Researcher: The target is a DUF3885 domain-containing protein from Clostridium, and its sequence is MKIRALSKNEFKNSEFIYFSNILDGFDKYEYIQLSPTTSIYEEVEKSYIRFLEKLFNINNNKLVIDFYKNRLDDNSIKYIEDRLKYEEKKMLNKLISSGKEEDIFFEITDISYIPLLIKLNLKELFFVTFYFDKANFTLWGNYNYNFPLFSSKKENLEEIKKIAKQCSLL
The starting design is a 75-residue minibinder with the sequence MSSFEEMRKEVEEVLEEKDLEELKRLKDAMEERAGKEEWEEVAKQALEGLKERLKKGEDLSIVIFQGEKAFGLPD

Predicted complex (target, then binder):
């Protein structure tokens, strides 16, 4: 199963770094602000895809996203799809049709979804947060290519800074 | 008339009162959270992104969602 909806209880019972207000995240957790070394979109996109693929691998080839599909109506979906390639639209439609209407959290075990999810964030089409329970990171999609990354462990940040530099995000 | 003034008028003419109130509430929440900390630049960028999407006549519900999600998790 490439996309699996998580119940709220299943998500809460897992060891995800979760907070409902970004200021609480900055107060409670260790963090870095990812900042691409270039403003060229295609280079930024490649950097974030590469970074997310490394985190995916470290996290036992899976990740969880919050995908608020209940906030999408037909007009919103059309708006997003008009800005996607055909294959990306097909993947988005699979994500929208996964689980029940009220489901928010989705486990993804197919690495090929990462380019779509990165584009949704970088193009500011529909923000998602990336949760990595085993790697102990949460990446918060945000404006202007600047995504904050949170961890509960200092040593994880030292390792991830090296990876972020390798990906031209620091 | 500047491009910002044209955009503001277009947004106001299209939005119902309840949609404008929701946008004002979101803007206030973003500004309050940006406050005194180093996050101020992120909040300014989020506000500019919101304005740019409204300027292009984008779907208001997505524009509001993006602002909410940038600083918190929607209900």
The complexes are computer models, and every binding outcome discussed here is predicted from them, not measured. The first mutant has glutamine in place of Arg33, on helix 2, and asparagine in place of Gln66, on helix 4. How does it compare with the starting design?

Modeller: Predicted binding is stronger, so both mutations enter the template. The binder's Gln66 hydrogen-bonds to the backbone of the target's Glu124 and Phe127 and lies against Phe126 and Phe127. Asn66 keeps both hydrogen bonds and the Phe127 contact. Arg33 rests on the target's Leu23, while Gln33 only grazes Asn21, Ile22 and Leu23. Since several contacts are lost and none gained, the contacts don't explain the improvement.

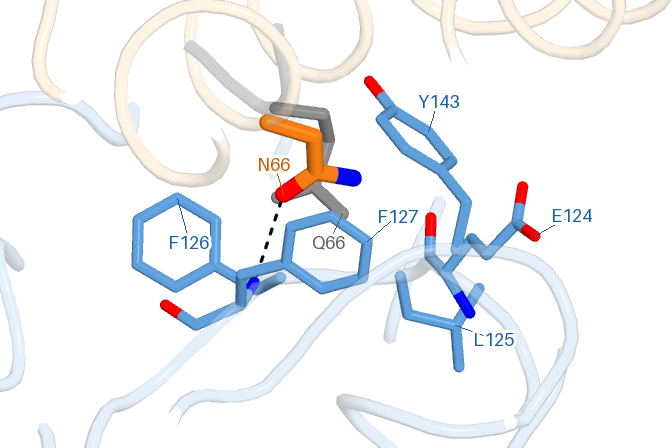
Asparagine in place of the binder's Gln66, with the old side chain gray, the new one orange and target residues, including Glu124 and Phe127, blue. Dashes in these pictures mark polar contacts in a single prediction; some don't hold up in repeat predictions, and the text doesn't count them.

Researcher: The next mutant has three mutations: threonine in place of Gln45 on helix 3, alanine in place of Glu58 in a loop, and phenylalanine in place of Asn66. What happens?

Modeller: It falls far behind the template in the prediction, and the template stays as it is. The model can't place this mutant reliably, so there are no new contacts to read. In the template, Glu58 lies against the target's Tyr79, and Asn66 hydrogen-bonds to the backbone of Glu124 and Phe127. Phenylalanine's side chain can't form hydrogen bonds like these, which may contribute, but the three mutations can't be separated.

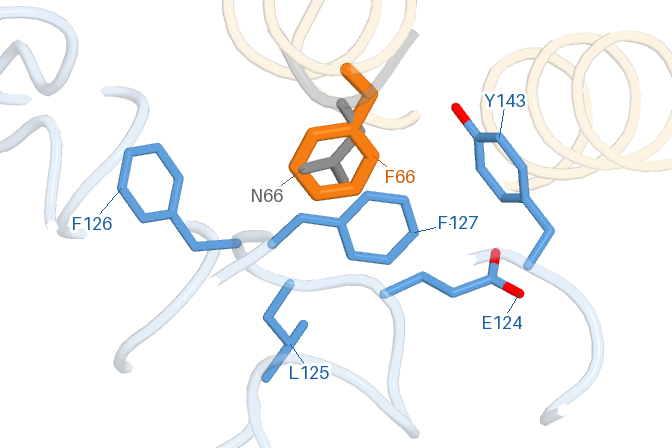
Phenylalanine in place of the binder's Asn66, near the target's Glu124, Phe126 and Phe127.

Researcher: What about tyrosine in place of Trp39 on helix 3, with valine in place of Ile62 and serine in place of Ala70, both on helix 4?

Modeller: Predicted affinity falls steeply, and none of the three is kept. Again the pose is unreliable. Trp39 covers the target's Ile22, Leu23 and Phe26, Ile62 sits among Ser76, Tyr79, Ile80 and Leu125, and Ala70 touches Tyr143. Tyrosine and valine are smaller than the residues they replace, so lost hydrophobic cover is a plausible cause, though not one the model can show.

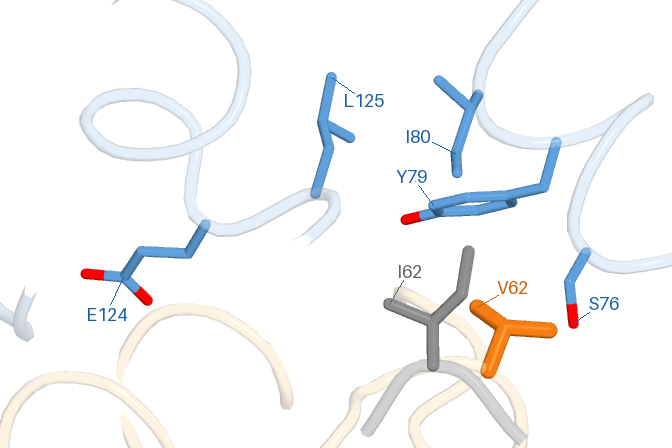
Valine in place of the binder's Ile62, beside the target's Ser76, Tyr79, Ile80 and Leu125.

Researcher: Now serine replaces Arg53 on helix 3, and arginine replaces Ser61 at helix 4. Does the balance of charges matter?

Modeller: The mutant is about level with the template, which stays unchanged. Arg53 forms a salt bridge with the target's Glu124, and Ser53 has only slight contact there. Meanwhile Arg61 gains a salt bridge with Asp73 and a hydrogen bond to the backbone of Arg71, where Ser61 does little. One charge pair is probably offsetting the other.

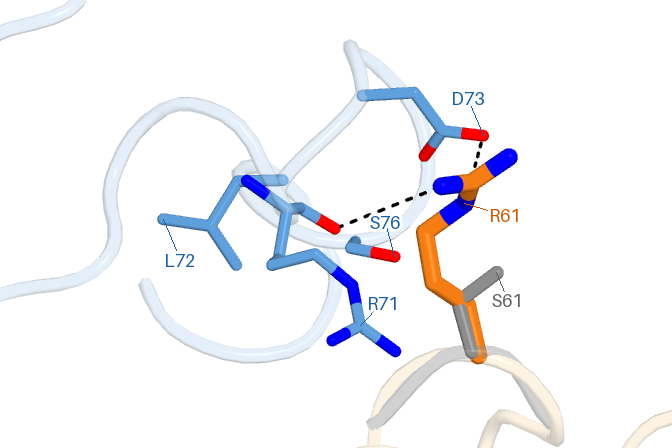
Arginine in place of the binder's Ser61, near the target's Arg71, Asp73 and Ser76.

Researcher: The next mutant has leucine in place of Lys27 on helix 2, serine in place of Gly49 on helix 3, and glutamine in place of Ile62.

Modeller: This one is superior by the score, and all three mutations join the template. Position 27 has no lasting contact with the target before or after. Gly49 has none either, but Ser49 hydrogen-bonds to the target's Glu124 and touches Tyr143. Gln62 gives up Ile62's contacts with Tyr79, Ile80 and Leu125, yet gains a hydrogen bond to Ser76 and a contact with Phe126. The new polar contacts may account for the gain, but no single mutation can claim it.

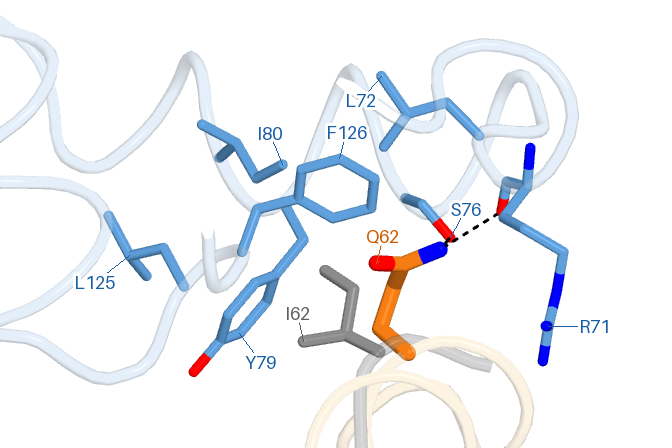
Glutamine in place of the binder's Ile62, with the target's Ser76, Tyr79, Ile80 and Phe126 nearby.

Researcher: Next come threonine in place of Ser3 on helix 1, asparagine in place of Gln45, and tyrosine in place of Phe65 on helix 4.

Modeller: Predicted binding is stronger again, and the template takes on all three. Tyr65 keeps Phe65's contacts with the target's Tyr68, Arg71 and Phe126, and adds a hydrogen bond to the backbone of Phe127. Asn45 still touches Asn144 but loses Gln45's hydrogen bond to it, and position 3 stays clear of the target. Tyrosine's added polar group is the likeliest help, as an inference.

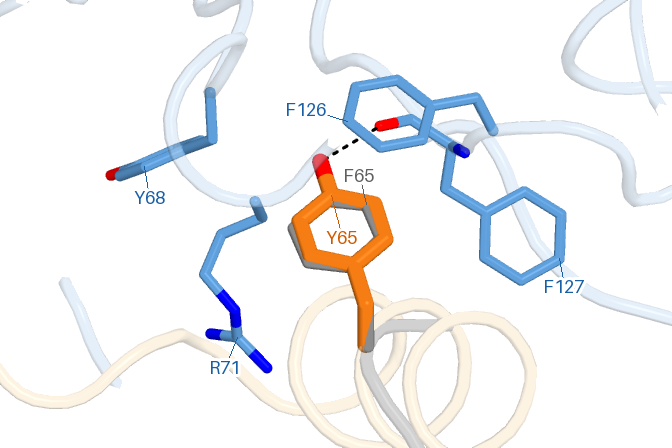
Tyrosine in place of the binder's Phe65, against the target's Tyr68, Arg71, Phe126 and Phe127.

Researcher: Suppose glutamine returns in place of Asn45, histidine replaces Asn66, and arginine replaces Phe71 near the end of helix 4.

Modeller: The mutant comes out far behind, so the template stands. Its pose can't be trusted, and its contacts are unknown. Gln45 is an unlikely culprit, because earlier templates carry it. That leaves histidine, where Asn66 makes its two backbone-directed hydrogen bonds, and a bulky charge in place of Phe71, whose own backbone pairs with that of the target's Ile22. The prediction doesn't say which matters more.

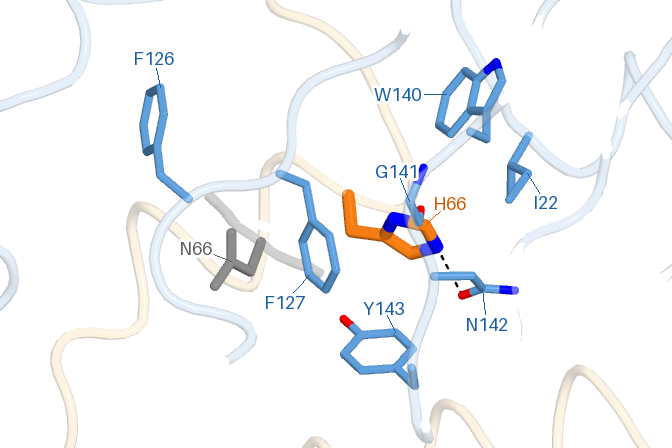
Histidine in place of the binder's Asn66, with the target's Phe127, Asn142 and Tyr143 among its neighbors.

Researcher: What do methionine in place of Val42, on helix 3, and leucine in place of Pro74, in the closing loop, do together?

Modeller: Predicted affinity rises, and both mutations are carried forward. Val42 makes only slight contact with the target's Gln33, whereas Met42 lies against Ile22 and Phe26. Pro74 has no lasting contact, while Leu74 reaches Tyr68. Larger hydrophobic side chains meeting hydrophobic and aromatic residues probably help at one or both positions.

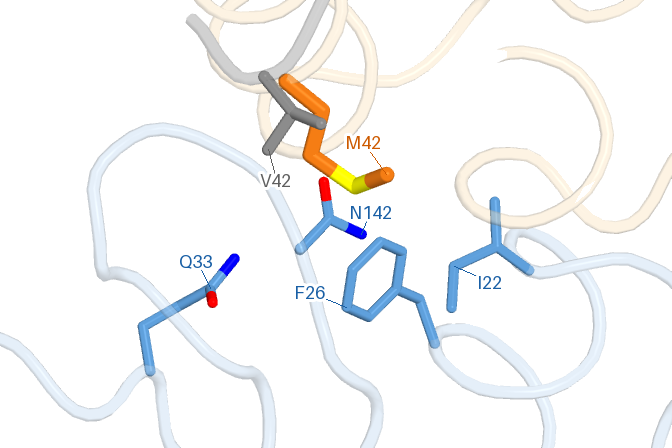
Methionine in place of the binder's Val42, near the target's Ile22, Phe26 and Gln33.

Researcher: The following mutant has isoleucine in place of Glu58, phenylalanine in place of Asn66, and tyrosine in place of Lys69 on helix 4.

Modeller: By the score it is far inferior, and the template is unchanged. No reliable pose emerges. In the template, Glu58 hydrogen-bonds to the target's Tyr79, Asn66 holds the backbone of Glu124 and Phe127, and Lys69 pairs with Asp66 and hydrogen-bonds to Thr129. All three mutations remove polar or charged groups, and Lys69's positive charge is lost beside an acid, so the drop is unsurprising.

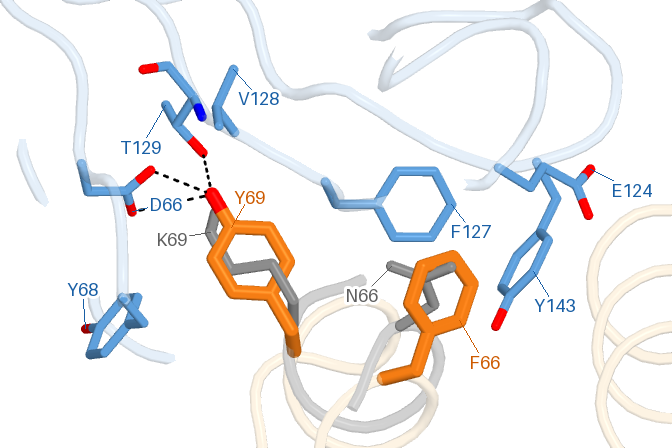
Tyrosine in place of the binder's Lys69 and phenylalanine in place of Asn66, near the target's Asp66, Glu124, Phe127 and Thr129.

Researcher: Then consider glycine in place of Ala46 on helix 3, glutamate in place of Asp59 in the loop, and leucine in place of Lys69.

Modeller: Predicted binding is much weaker, and the template holds. Here the contacts can be read. Leu69 still covers the target's Tyr68 and Phe127 and gains Phe126, but the salt bridge with Asp66 and the hydrogen bond to Thr129 are gone. Gly46 has less contact with Tyr143 than Ala46. Asp59 sits near the like-charged Asp73, and Glu59 merely brushes Asn75. Losing Lys69's charge is a likely cause, though not an isolated one.

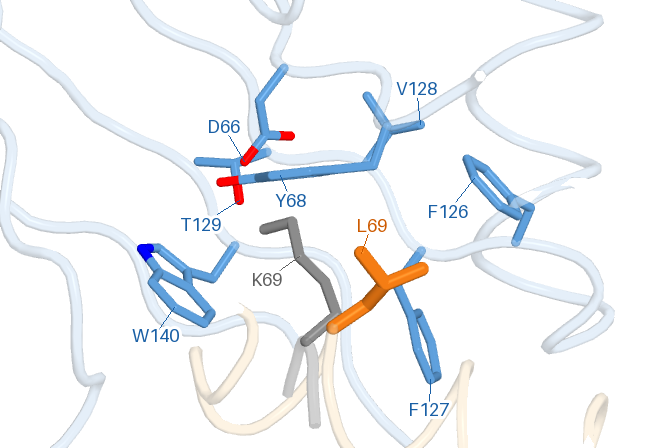
Leucine in place of the binder's Lys69, around the target's Asp66, Tyr68, Phe127 and Thr129.

Researcher: How does the template respond to phenylalanine in place of Met42, glutamate in place of Arg53, and phenylalanine in place of Asn66?

Modeller: It loses heavily in predicted affinity, and nothing is kept. Phe42 holds the same contacts as Met42, with the target's Ile22 and Phe26. Glu53, however, swaps a salt bridge with Glu124 for a clash of like charges. Phe66 touches Phe127, Gly141, Asn142 and Tyr143 but loses both of Asn66's hydrogen bonds. Repulsion at 53 and lost polar contacts at 66 both fit the result.

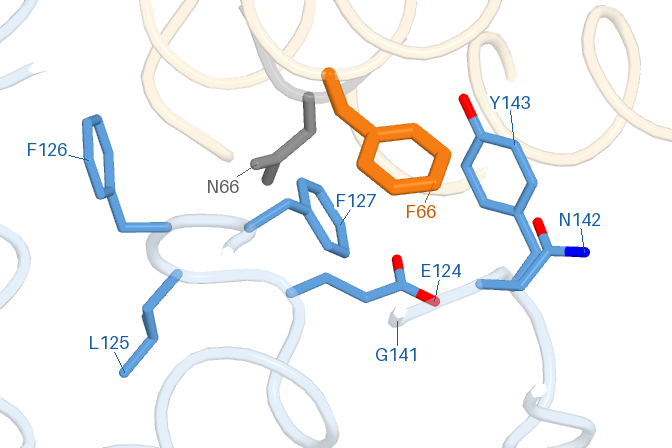
Phenylalanine in place of the binder's Asn66, with the target's Glu124, Phe127, Asn142 and Tyr143.

Researcher: And leucine in place of Ser49, arginine in place of Glu68, and phenylalanine in place of Ala70?

Modeller: This mutant also trails far behind, and the template remains. Glu68 forms a salt bridge with the target's Arg71, and Arg68 puts two positive charges together. Leu49 loses Ser49's hydrogen bond to Glu124. Phe70 actually touches more of the target than Ala70, adding Ile22, Trp140 and Asn142, so extra contact doesn't rescue the mutant. The charge reversal is a reasonable suspect.

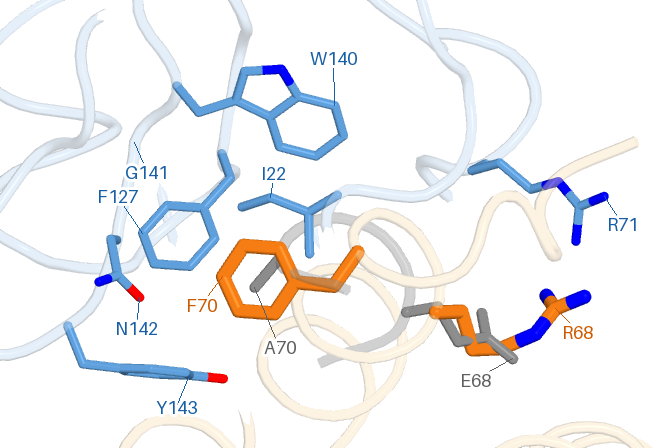
Phenylalanine in place of the binder's Ala70 and arginine in place of Glu68, near the target's Ile22, Arg71, Trp140 and Tyr143.

Researcher: Now glutamate replaces Arg25 on helix 2, isoleucine replaces Leu50 on helix 3, and isoleucine replaces Val63 on helix 4.

Modeller: The mutant comes out ahead in the prediction, and its three mutations enter the template. Residue 25 doesn't touch the target, and residues 50 and 63 only skim Tyr143 before and after. Elsewhere, Phe71 gains contact with the target's Ile22, while Lys36 loses a salt bridge with Asp27. These contacts don't explain the gain.

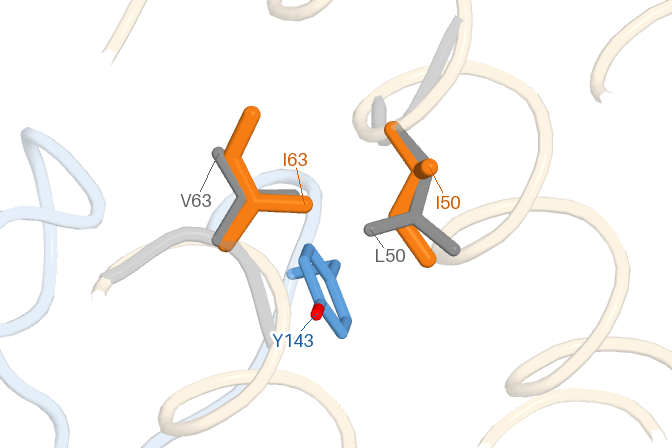
Isoleucine in place of the binder's Leu50 and Val63, beside the target's Tyr143.

Researcher: What if lysine replaces both Ser2, at the start of the chain, and Glu40, on helix 3?

Modeller: Predicted binding is essentially unchanged, and the template stays put. Neither position has lasting contact with the target, with the old residue or with lysine, which fits the flat result.

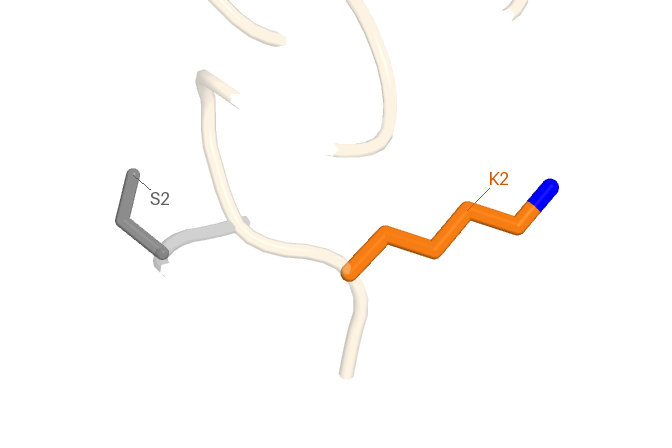
Lysine in place of the binder's Ser2, with the old binder laid onto the new pose and no target residue close enough to draw.

Researcher: Next, alanine replaces Gln33, aspartate replaces Asn66, and phenylalanine replaces Leu74.

Modeller: The mutant is inferior by the score, so the template is kept. Ala33 loses Gln33's contact with the target's Leu23. Asp66 keeps the hydrogen bond to the backbone of Phe127 but not the one to Glu124, and Phe74 still meets Tyr68 as Leu74 does. A negative charge near Glu124 may be unwelcome, but the three effects aren't separated.

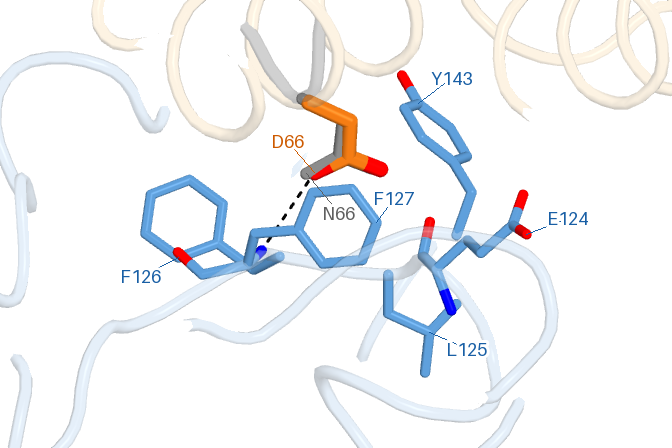
Aspartate in place of the binder's Asn66, near the target's Glu124, Phe126 and Phe127.

Researcher: Which design stands best overall, and what does this target want from a binder?

Modeller: The best is the template that gains Glu25, Ile50 and Ile63, and it is predicted to bind far better than the starting design. Its sequence is MSTFEEMRKEVEEVLEEKDLEELKELLDAMEEQAGKEEWEEMAKNALESIKERLKKGEDLSQIIYNGEKAFGLLD

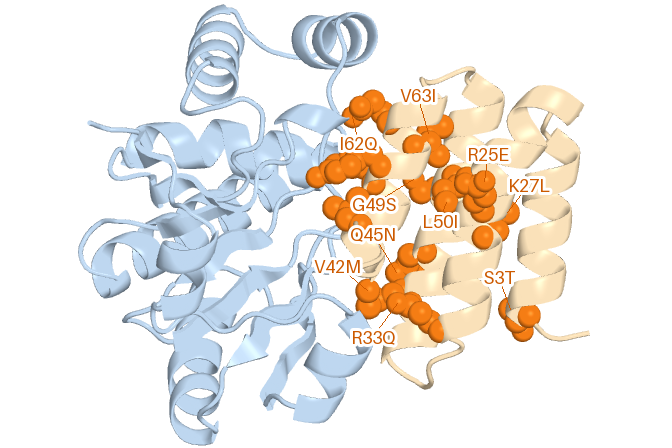
The whole complex, target pale blue and binder pale orange, with side chains that differ from the starting design as orange spheres.

The predictions favor a helix 4 that is polar and charged at set points. Position 66 suits a small amide that reaches the backbone of the target's Glu124 and Phe127; phenylalanine, histidine and aspartate appear there only in losing mutants, always with other mutations. Position 69 favors lysine, facing Asp66 and Thr129, and position 68 favors glutamate, facing Arg71. Tyrosine at 65 and glutamine at 62 both arrive in improved mutants.

On helix 3, Trp39 and Met42 offer hydrophobic cover to Ile22, Leu23 and Phe26. Ser49 and Arg53 address Glu124, though serine at 53 costs nothing overall when arginine is added at 61. In the loops, Glu58 suits Tyr79, and Leu74 suits Tyr68.

What to avoid, on this evidence, is a like charge beside Glu124 or Arg71, or a greasy side chain where Asn66 or Lys69 makes polar contacts. These lessons come mostly from combined mutations, so they remain likely rather than settled.